Researcher: The target is ubiquitin-conjugating enzyme E2 C: MASPNRNPAATSVAVASKGAEPSGGAARGPVGKRLQQELVTLMMSGDKGISAFPESGNLFKWVGTTHGAAGTVYEDLRYKLSLEFPSGYPYNAPTVKFLTPCYHPNVDTQGNICLDILKDKWTAVYDVRTILLSIQSLLGEPNVDSPLNTHAAELWKNPTAFKKYLQETYSKQVSSQEP

The starting nanobody, numbered sequentially rather than by an antibody scheme, is: QVQLVESGGGLVQAGGSLRLSCAASGRSFRVFLMGWYRQAPGKQRELVAAILSGGLIFYGDFVKGRFTISRGNAKNTVYLQMNSLSVEDTAVYYCAAIVTEDDDDDDDDDDVYDYWGQGTQVTVSS

Predicted structure:
Amino acid sequence: MASPNRNPAATSVAVASKGAEPSGGAARGPVGKRLQQELVTLMMSGDKGISAFPESGNLFKWVGTTHGAAGTVYEDLRYKLSLEFPSGYPYNAPTVKFLTPCYHPNVDTQGNICLDILKDKWTAVYDVRTILLSIQSLLGEPNVDSPLNTHAAELWKNPTAFKKYLQETYSKQVSSQEP
Amino acid sequence: QVQLVESGGGLVQAGGSLRLSCAASGRSFRVFLMGWYRQAPGKQRELVAAILSGGLIFYGDFVKGRFTISRGNAKNTVYLQMNSLSVEDTAVYYCAAIVTEDDDDDDDDDDVYDYWGQGTQVTVSS
Repeated sequence: MASPNRNPAATSVAVASKGAEPSGGAARGPVGKRLQQELVTLMMSGDKGISAFPESGNLFKWVGTTHGAAGTVYEDLRYKLSLEFPSGYPYNAPTVKFLTPCYHPNVDTQGNICLDILKDKWTAVYDVRTILLSIQSLLGEPNVDSPLNTHAAELWKNPTAFKKYLQETYSKQVSSQEP
Repeated sequence: QVQLVESGGGLVQAGGSLRLSCAASGRSFRVFLMGWYRQAPGKQRELVAAILSGGLIFYGDFVKGRFTISRGNAKNTVYLQMNSLSVEDTAVYYCAAIVTEDDDDDDDDDDVYDYWGQGTQVTVSS
């Protein structure tokens, strides 16, 4: 099916009556204006190692990128993230997941992220820039007391072994996905 | 309602060039973003290049300086100059726009919509 107009990410438009659809593709006055402003601000800030854009063509669904910070085991690794903005944004947090497989104590195999600012500590003054910088920081400073990945949390105790396993799995999983 | 019309695709040899164009037309709209996305068989759609109303430009990582997006003299027209094409650039290229449209409501903000062209095939032979 050709969809020359409105192409929400993936095929969700074909079932427009589903109640579980994330926000996107539909008109959203104040939320849309806020997200336009955030995109401009992010592009002008020039922060190294982070970026994001509505790569699905849907202003309410972006793909972000963050690089591992220098001096951490994640140095030079790149990760893509999905960001989906609900209709209650910015008073409700966006849904943020890793698209690039990420071996980390606070990330599960489905890309879900355990980070307080994405849930209990979310506040409307945060924005995409804050989210991406916070995730970059989390990569180097995991919360090992409440892991989503217990294997990664245990291996974190041995940084040399962690880095080796991380590099091997990143090379296999990410290189095979990217042409 | 907004309509996007693309042109400029086709078959080209590796190392060659193509220029894509896209024009947006309709009533009562303003363009926030126009650009190009592409999708190869079996792959996810990915951003190629986009230009915002204020002139800011964003390129996908794979572009690496080979493509240039620009505005045309005609209102709401963008071009994608594609140089140094390789087989990996073979895909359907879609023009996309994020626009604001005036509506009949009394709210303070216009509604935001995304629109897509029908796509144009770019095929790079080795």

Modeller: All structures and binding outcomes here come from prediction, not measurement.

Researcher: The first candidate is L52F, in CDR2. The binder's Leu52 rests against the target's Leu39, Met43 and Phe53. What does a ring do there?

Modeller: It makes the design far less likely to bind, by the model, so the start remains our reference, the best design so far. No reliable pose emerges. Phenylalanine is hydrophobic too, but probably too bulky and rigid for the space leucine fills.

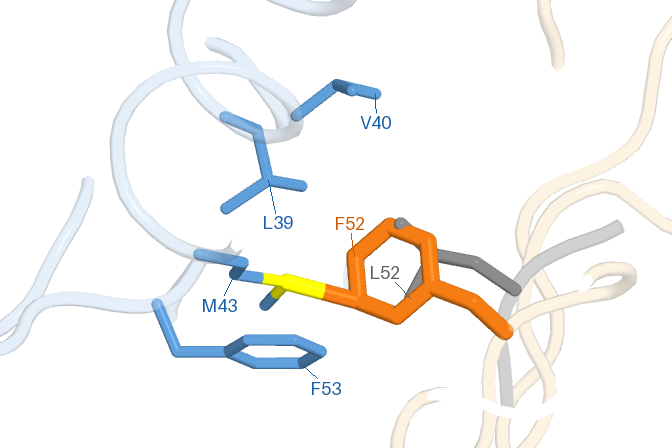
L52F, with the old side chain in gray, the new one in orange and target Leu39, Val40, Met43 and Phe53 in blue. Only one of the repeated predictions is pictured each time, with dashes for its possible hydrogen bonds; the discussion ignores those that don't recur across predictions.

Researcher: What about F32H? In CDR1, Phe32 lies against Gln36, Leu39 and Val40 on a target helix.

Modeller: That is far inferior by the score, and the binder cannot be placed with confidence. Histidine keeps a ring, but a smaller, polar one, presumably a poor partner for the helix's hydrophobic side chains.

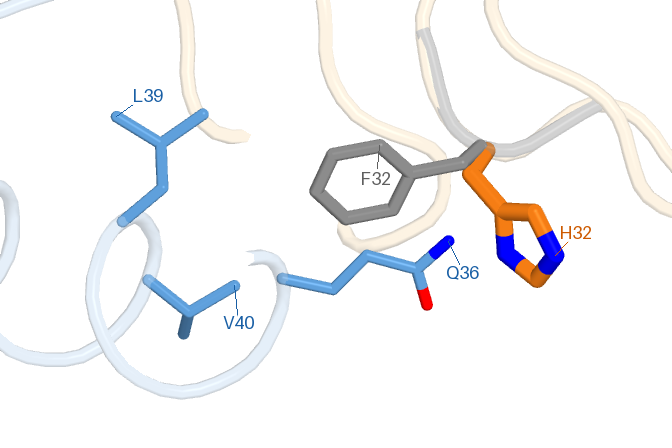
F32H laid onto the earlier pose, beside target Gln36, Leu39 and Val40.

Researcher: F32L replaces the same helix-facing phenylalanine with another hydrophobic residue. How does it compare?

Modeller: By the model, it is much less likely to bind. There is no dependable pose to inspect, but the result suggests that hydrophobicity is not enough without the ring's broad, flat surface.

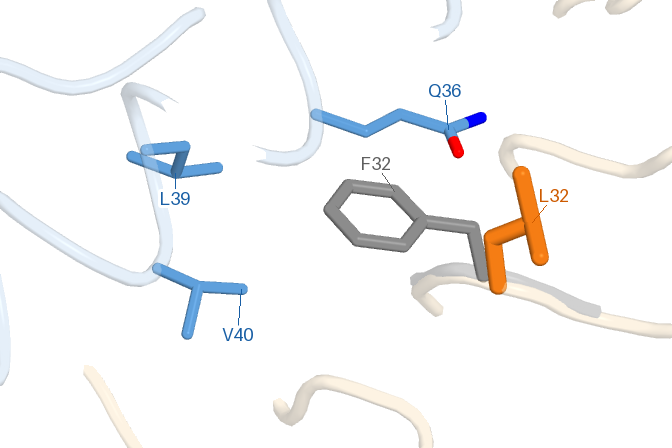
F32L laid onto the earlier pose, with target Gln36, Leu39 and Val40.

Researcher: In CDR3, Asp114 touches the target's loop residue Gly57. What happens when D114R reverses its charge?

Modeller: The score rates this candidate far inferior, and its placement is uncertain. Arginine's length or its positive charge may be unwelcome beside that loop, though this mutation cannot separate the two.

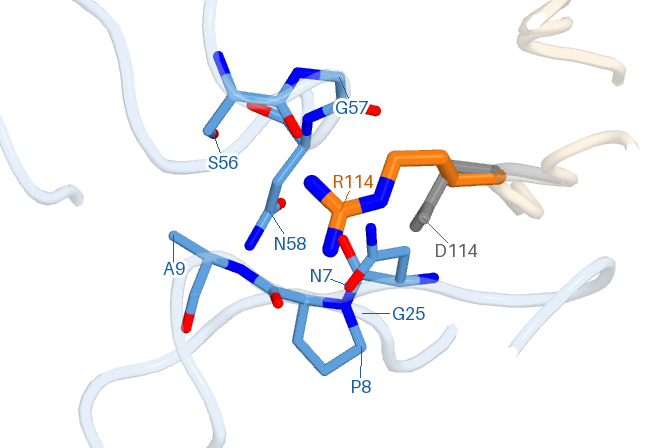
D114R laid onto the earlier pose, near target residues including Ser56, Gly57 and Asn58.

Researcher: And F32G, which removes the side chain that meets target Gln36, Leu39 and Val40?

Modeller: Binding becomes far less likely, by the model, with no trustworthy pose. Glycine offers nothing to cover that patch of helix, and it may also loosen CDR1.

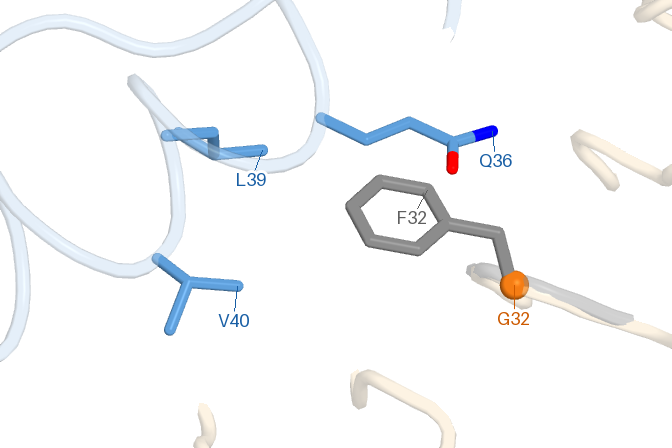
F32G laid onto the earlier pose, facing target Gln36, Leu39 and Val40.

Researcher: Y113F takes the hydroxyl off Tyr113, a CDR3 residue with no consistent target contact. Does that matter?

Modeller: The candidate is superior by the score and becomes the reference. Phe113 now touches the target's Ala26. A plausible reason is that a ring without a hydroxyl settles more easily against a small nonpolar side chain.

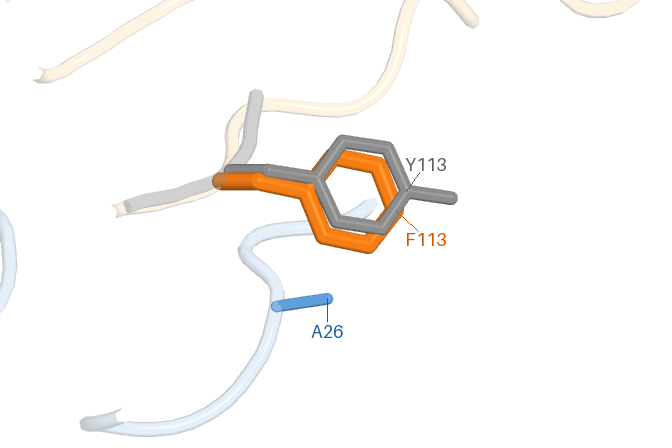
Y113F beside target Ala26, with the old binder laid onto the new pose.

Researcher: With Phe113 carried forward, Asp114 lies against target Ser23 and hydrogen-bonds to it, including backbone to backbone. What does D114F do?

Modeller: It is about as likely to bind, by the model, so the reference stays. The pose shifts, and Phe114 touches target Gly24 and Gly57 while its backbone bonds to that of target Gly25. The binder's Asp111 and Val112 gain contacts with target Arg28 and Gln36, respectively, but its Leu52 loses target Phe53 and its Leu56 loses target Val40. The gains and losses may simply cancel.

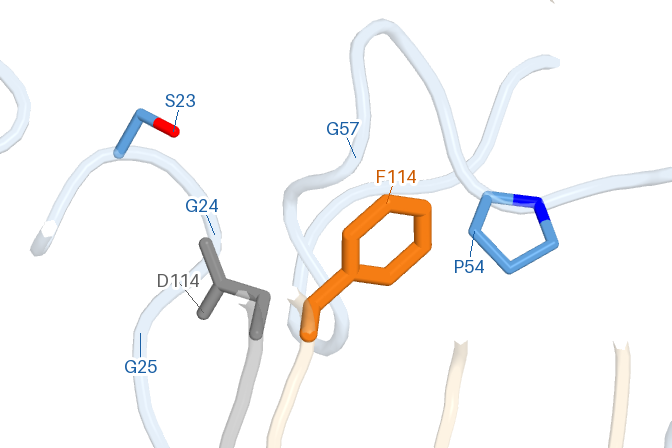
D114F among target Ser23, Gly24, Gly25, Pro54 and Gly57.

Researcher: How does L52F fare in this reference, where Leu52 still meets target Leu39, Met43 and Phe53?

Modeller: It is again far inferior by the score and yields no reliable pose. Seeing this in both backgrounds strengthens the inference that the site fits leucine's size and shape.

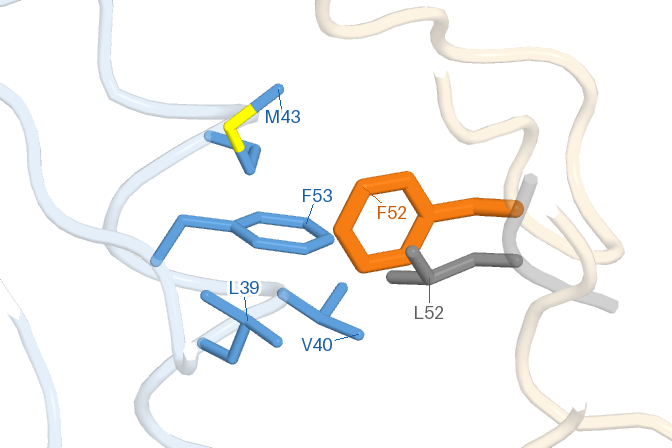
L52F with target Leu39, Val40, Met43 and Phe53.

Researcher: F32Y adds a hydroxyl to the ring lying on target Gln36, Leu39 and Val40. What is the prediction?

Modeller: The model makes it far less likely to bind and cannot settle on a placement. The hydroxyl might crowd the helix, or be buried without a hydrogen-bond partner. Either way, keeping the aromatic ring does not suffice.

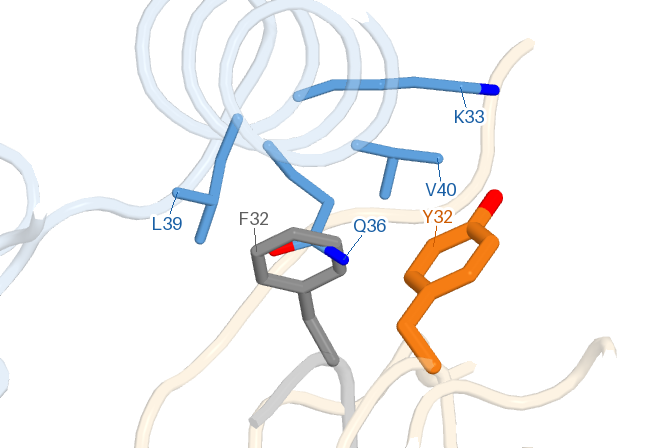
F32Y near target Lys33, Gln36, Leu39 and Val40.

Researcher: Next is Y115V, in CDR3. Tyr115 lies along the target's Ala20, Glu21 and Pro22.

Modeller: By the score, that is far inferior, and no pose is dependable. Valine is short and branches close to the backbone, so it may fail to reach that stretch or may alter the shape of CDR3.

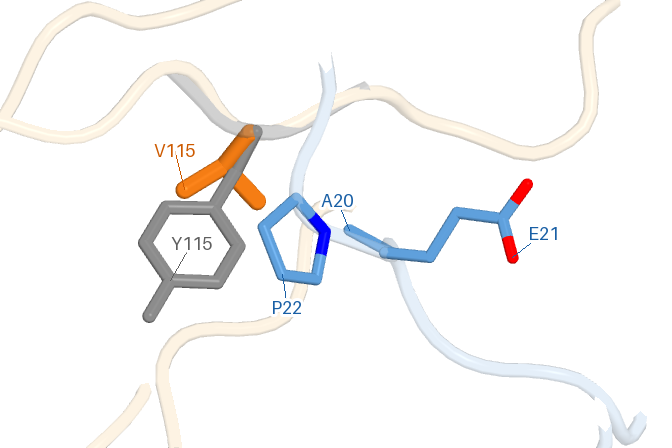
Y115V laid onto the earlier pose, alongside target Ala20, Glu21 and Pro22.

Researcher: What about F32L now that Phe113 is present? It again replaces the ring against target Gln36, Leu39 and Val40.

Modeller: Once more the candidate is much less likely to bind, by the model, and its position is unresolved. The change in CDR3 apparently does not relieve the need for phenylalanine in CDR1.

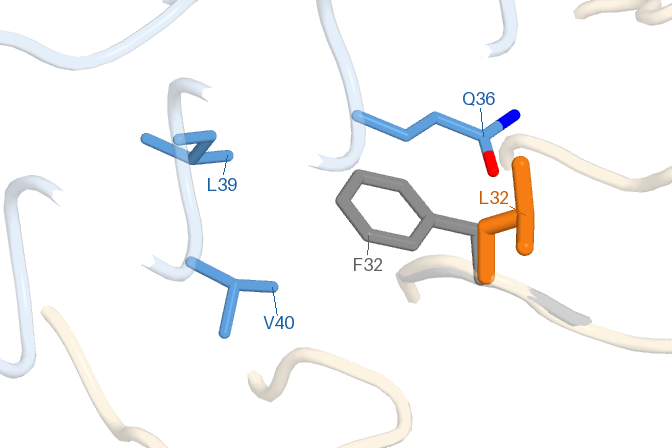
F32L laid onto the earlier pose, next to target Gln36, Leu39 and Val40.

Researcher: D114N turns the aspartate that hydrogen-bonds to target Ser23 into a neutral amide. How does that go?

Modeller: It is more likely to bind, by the model, and becomes the reference. Asn114 hydrogen-bonds to the backbone of target Gly57 instead, and the binder's Phe113 gains contacts with target Gly24 and Gly25. Asparagine is about the size of aspartate, but its side chain can donate a hydrogen bond, which probably suits the backbone carbonyls of this loop.

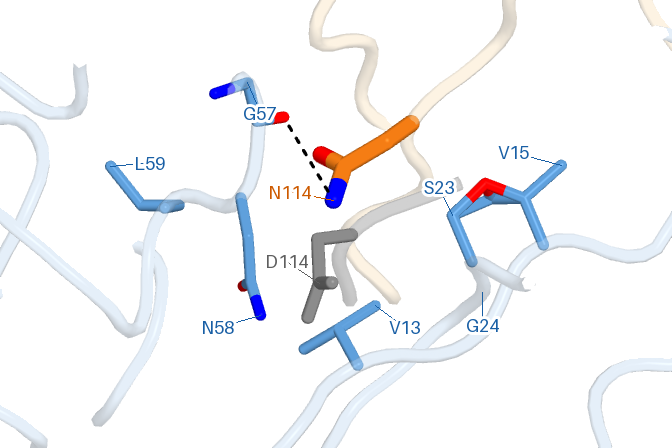
D114N with target residues including Ser23, Gly24, Gly57, Asn58 and Leu59.

Researcher: Then comes N114H, replacing the asparagine that bonds to the backbone of target Gly57.

Modeller: This one is superior by the score, so the reference now carries Phe113 and His114. In a shifted pose, His114 rests against target Asn58 and Phe60 and hydrogen-bonds to the backbone of target Leu59. The binder's Val112 also reaches that Phe60. Histidine may do well because it combines a ring for packing with side-chain hydrogen bonding, whereas phenylalanine offers only the first and asparagine only the second.

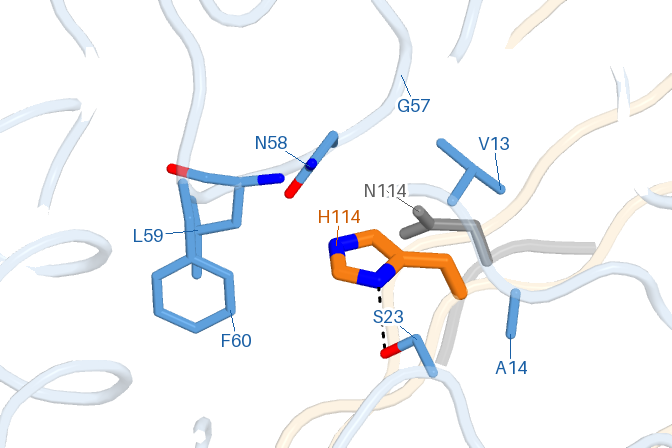
N114H with target residues including Gly57, Asn58, Leu59 and Phe60.

Researcher: Here Phe113 only grazes target Ser23. What if F113Y restores the original tyrosine?

Modeller: By the model, binding is far less likely, so Phe113 stays. Tyr113 finds no consistent target contact, and the pose shifts. The binder's Tyr37 loses target Ser56, its Ile98 loses target Leu59, and its Asp61 loses a salt bridge to target Arg78. The contacts at position 113 do not explain so large an effect. The hydroxyl may act indirectly, by changing how CDR3 sits and thus how the whole binder docks.

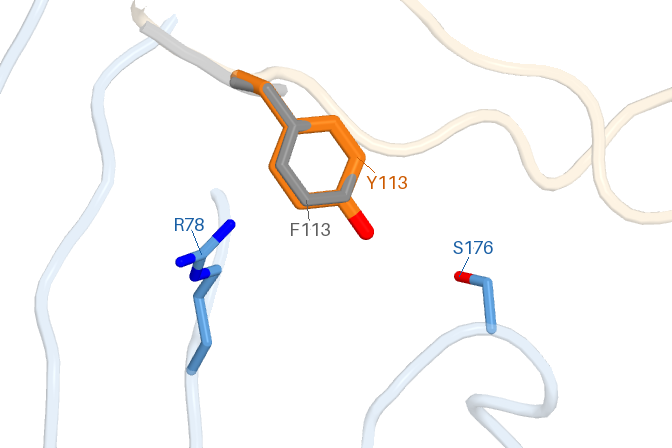
F113Y with target Arg78 and Ser176, the old binder laid onto the new pose.

Researcher: In CDR2, Leu56 touches the target's Val40, Met43 and Met44. How does L56D turn out?

Modeller: It comes out far inferior by the score, with no credible pose. Aspartate would trade hydrophobic packing for a charge against nonpolar helix residues, and stripping water from that charge is probably costly.

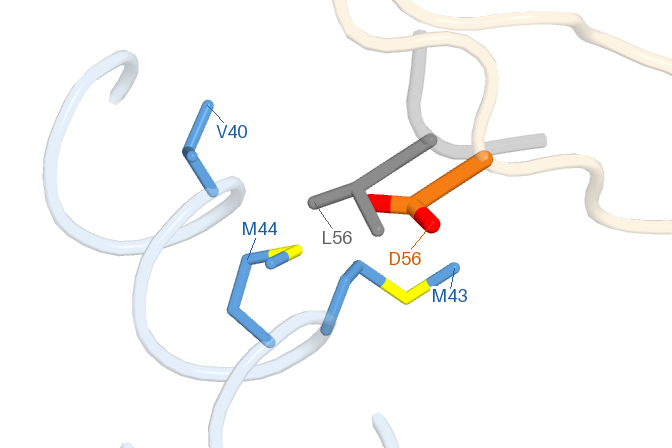
L56D beside target Val40, Met43 and Met44.

Researcher: Its neighbour Ile57 just brushes target Met43. What does I57V do?

Modeller: The score is essentially level, and the reference keeps isoleucine. The pose shifts, but Val57 makes the same glancing contact. This side chain seems peripheral enough that losing one carbon matters little.

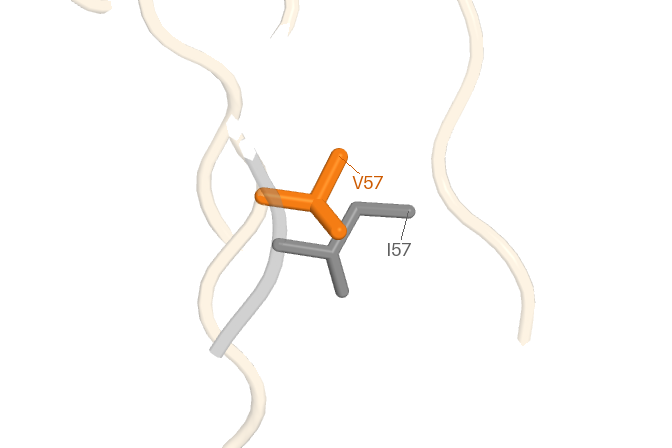
I57V, with no target residue close enough to be drawn.

Researcher: And Y115L? In the current reference, Tyr115 has no persistent contact with the target.

Modeller: The model finds it about equally likely to bind, so it is not carried forward. The pose shifts, and Leu115 lightly touches target Gly19. The contrast with Y115V could mean that tyrosine matters only in a pose where it meets the target, or that leucine suits the loop better than valine. Both the background and the substitution differ, so neither explanation is isolated.

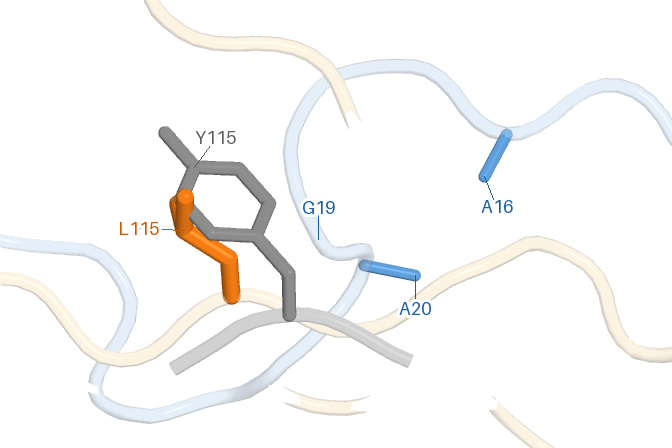
Y115L near target Ala16, Gly19 and Ala20.

Researcher: Which design is best overall?

Modeller: The one carrying Y113F and D114H, the latter reached by way of asparagine. By the model, it is far more likely to bind than the start, and its interface is confidently predicted. Its sequence is: QVQLVESGGGLVQAGGSLRLSCAASGRSFRVFLMGWYRQAPGKQRELVAAILSGGLIFYGDFVKGRFTISRGNAKNTVYLQMNSLSVEDTAVYYCAAIVTEDDDDDDDDDDVFHYWGQGTQVTVSS

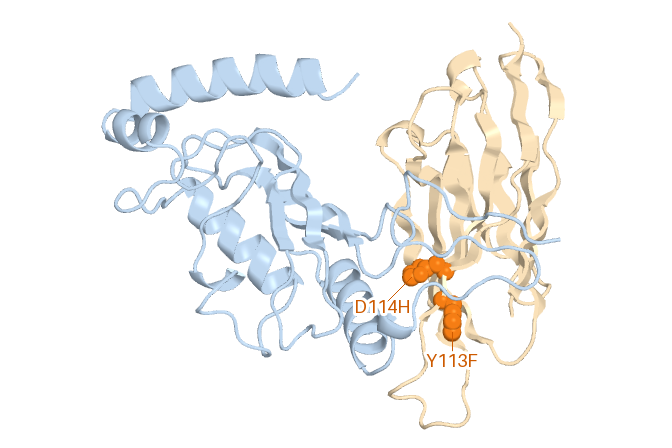
The whole final complex, with the target in pale blue, the binder in pale orange and the side chains changed by Y113F and D114H as orange spheres.

Researcher: So what does this target want from a binder?

Modeller: The predictions favor closely fitted hydrophobic side chains over the target's helix, from Gln36 to Met44, and its strand residue Phe53. On the binder, that means phenylalanine at 32 and leucine at 52 and 56. The binder's Leu33, Leu47, Ala50 and Phe58 also surround that Phe53, and its Tyr37 and Trp116 meet target Gly57. Salt bridges join binder Asp61 to target Arg78 and Lys80, and binder Asp108 to target Lys33. These supporting positions are untested by mutation.

In CDR3, the predictions favor a moderately sized, largely neutral hydrogen-bonding side chain at 114, with histidine the best of those tried, against the target's loop from Gly57 to Phe60. They also favor phenylalanine at 113, despite its faint direct contact.

They disfavor histidine, leucine, glycine or tyrosine at binder position 32, phenylalanine at 52, aspartate at 56, tyrosine at 113 and arginine at 114. Position 57 tolerates valine, and 115 tolerates leucine in the final background, but valine at 115 is strongly disfavored in the background where tyrosine lies against the target.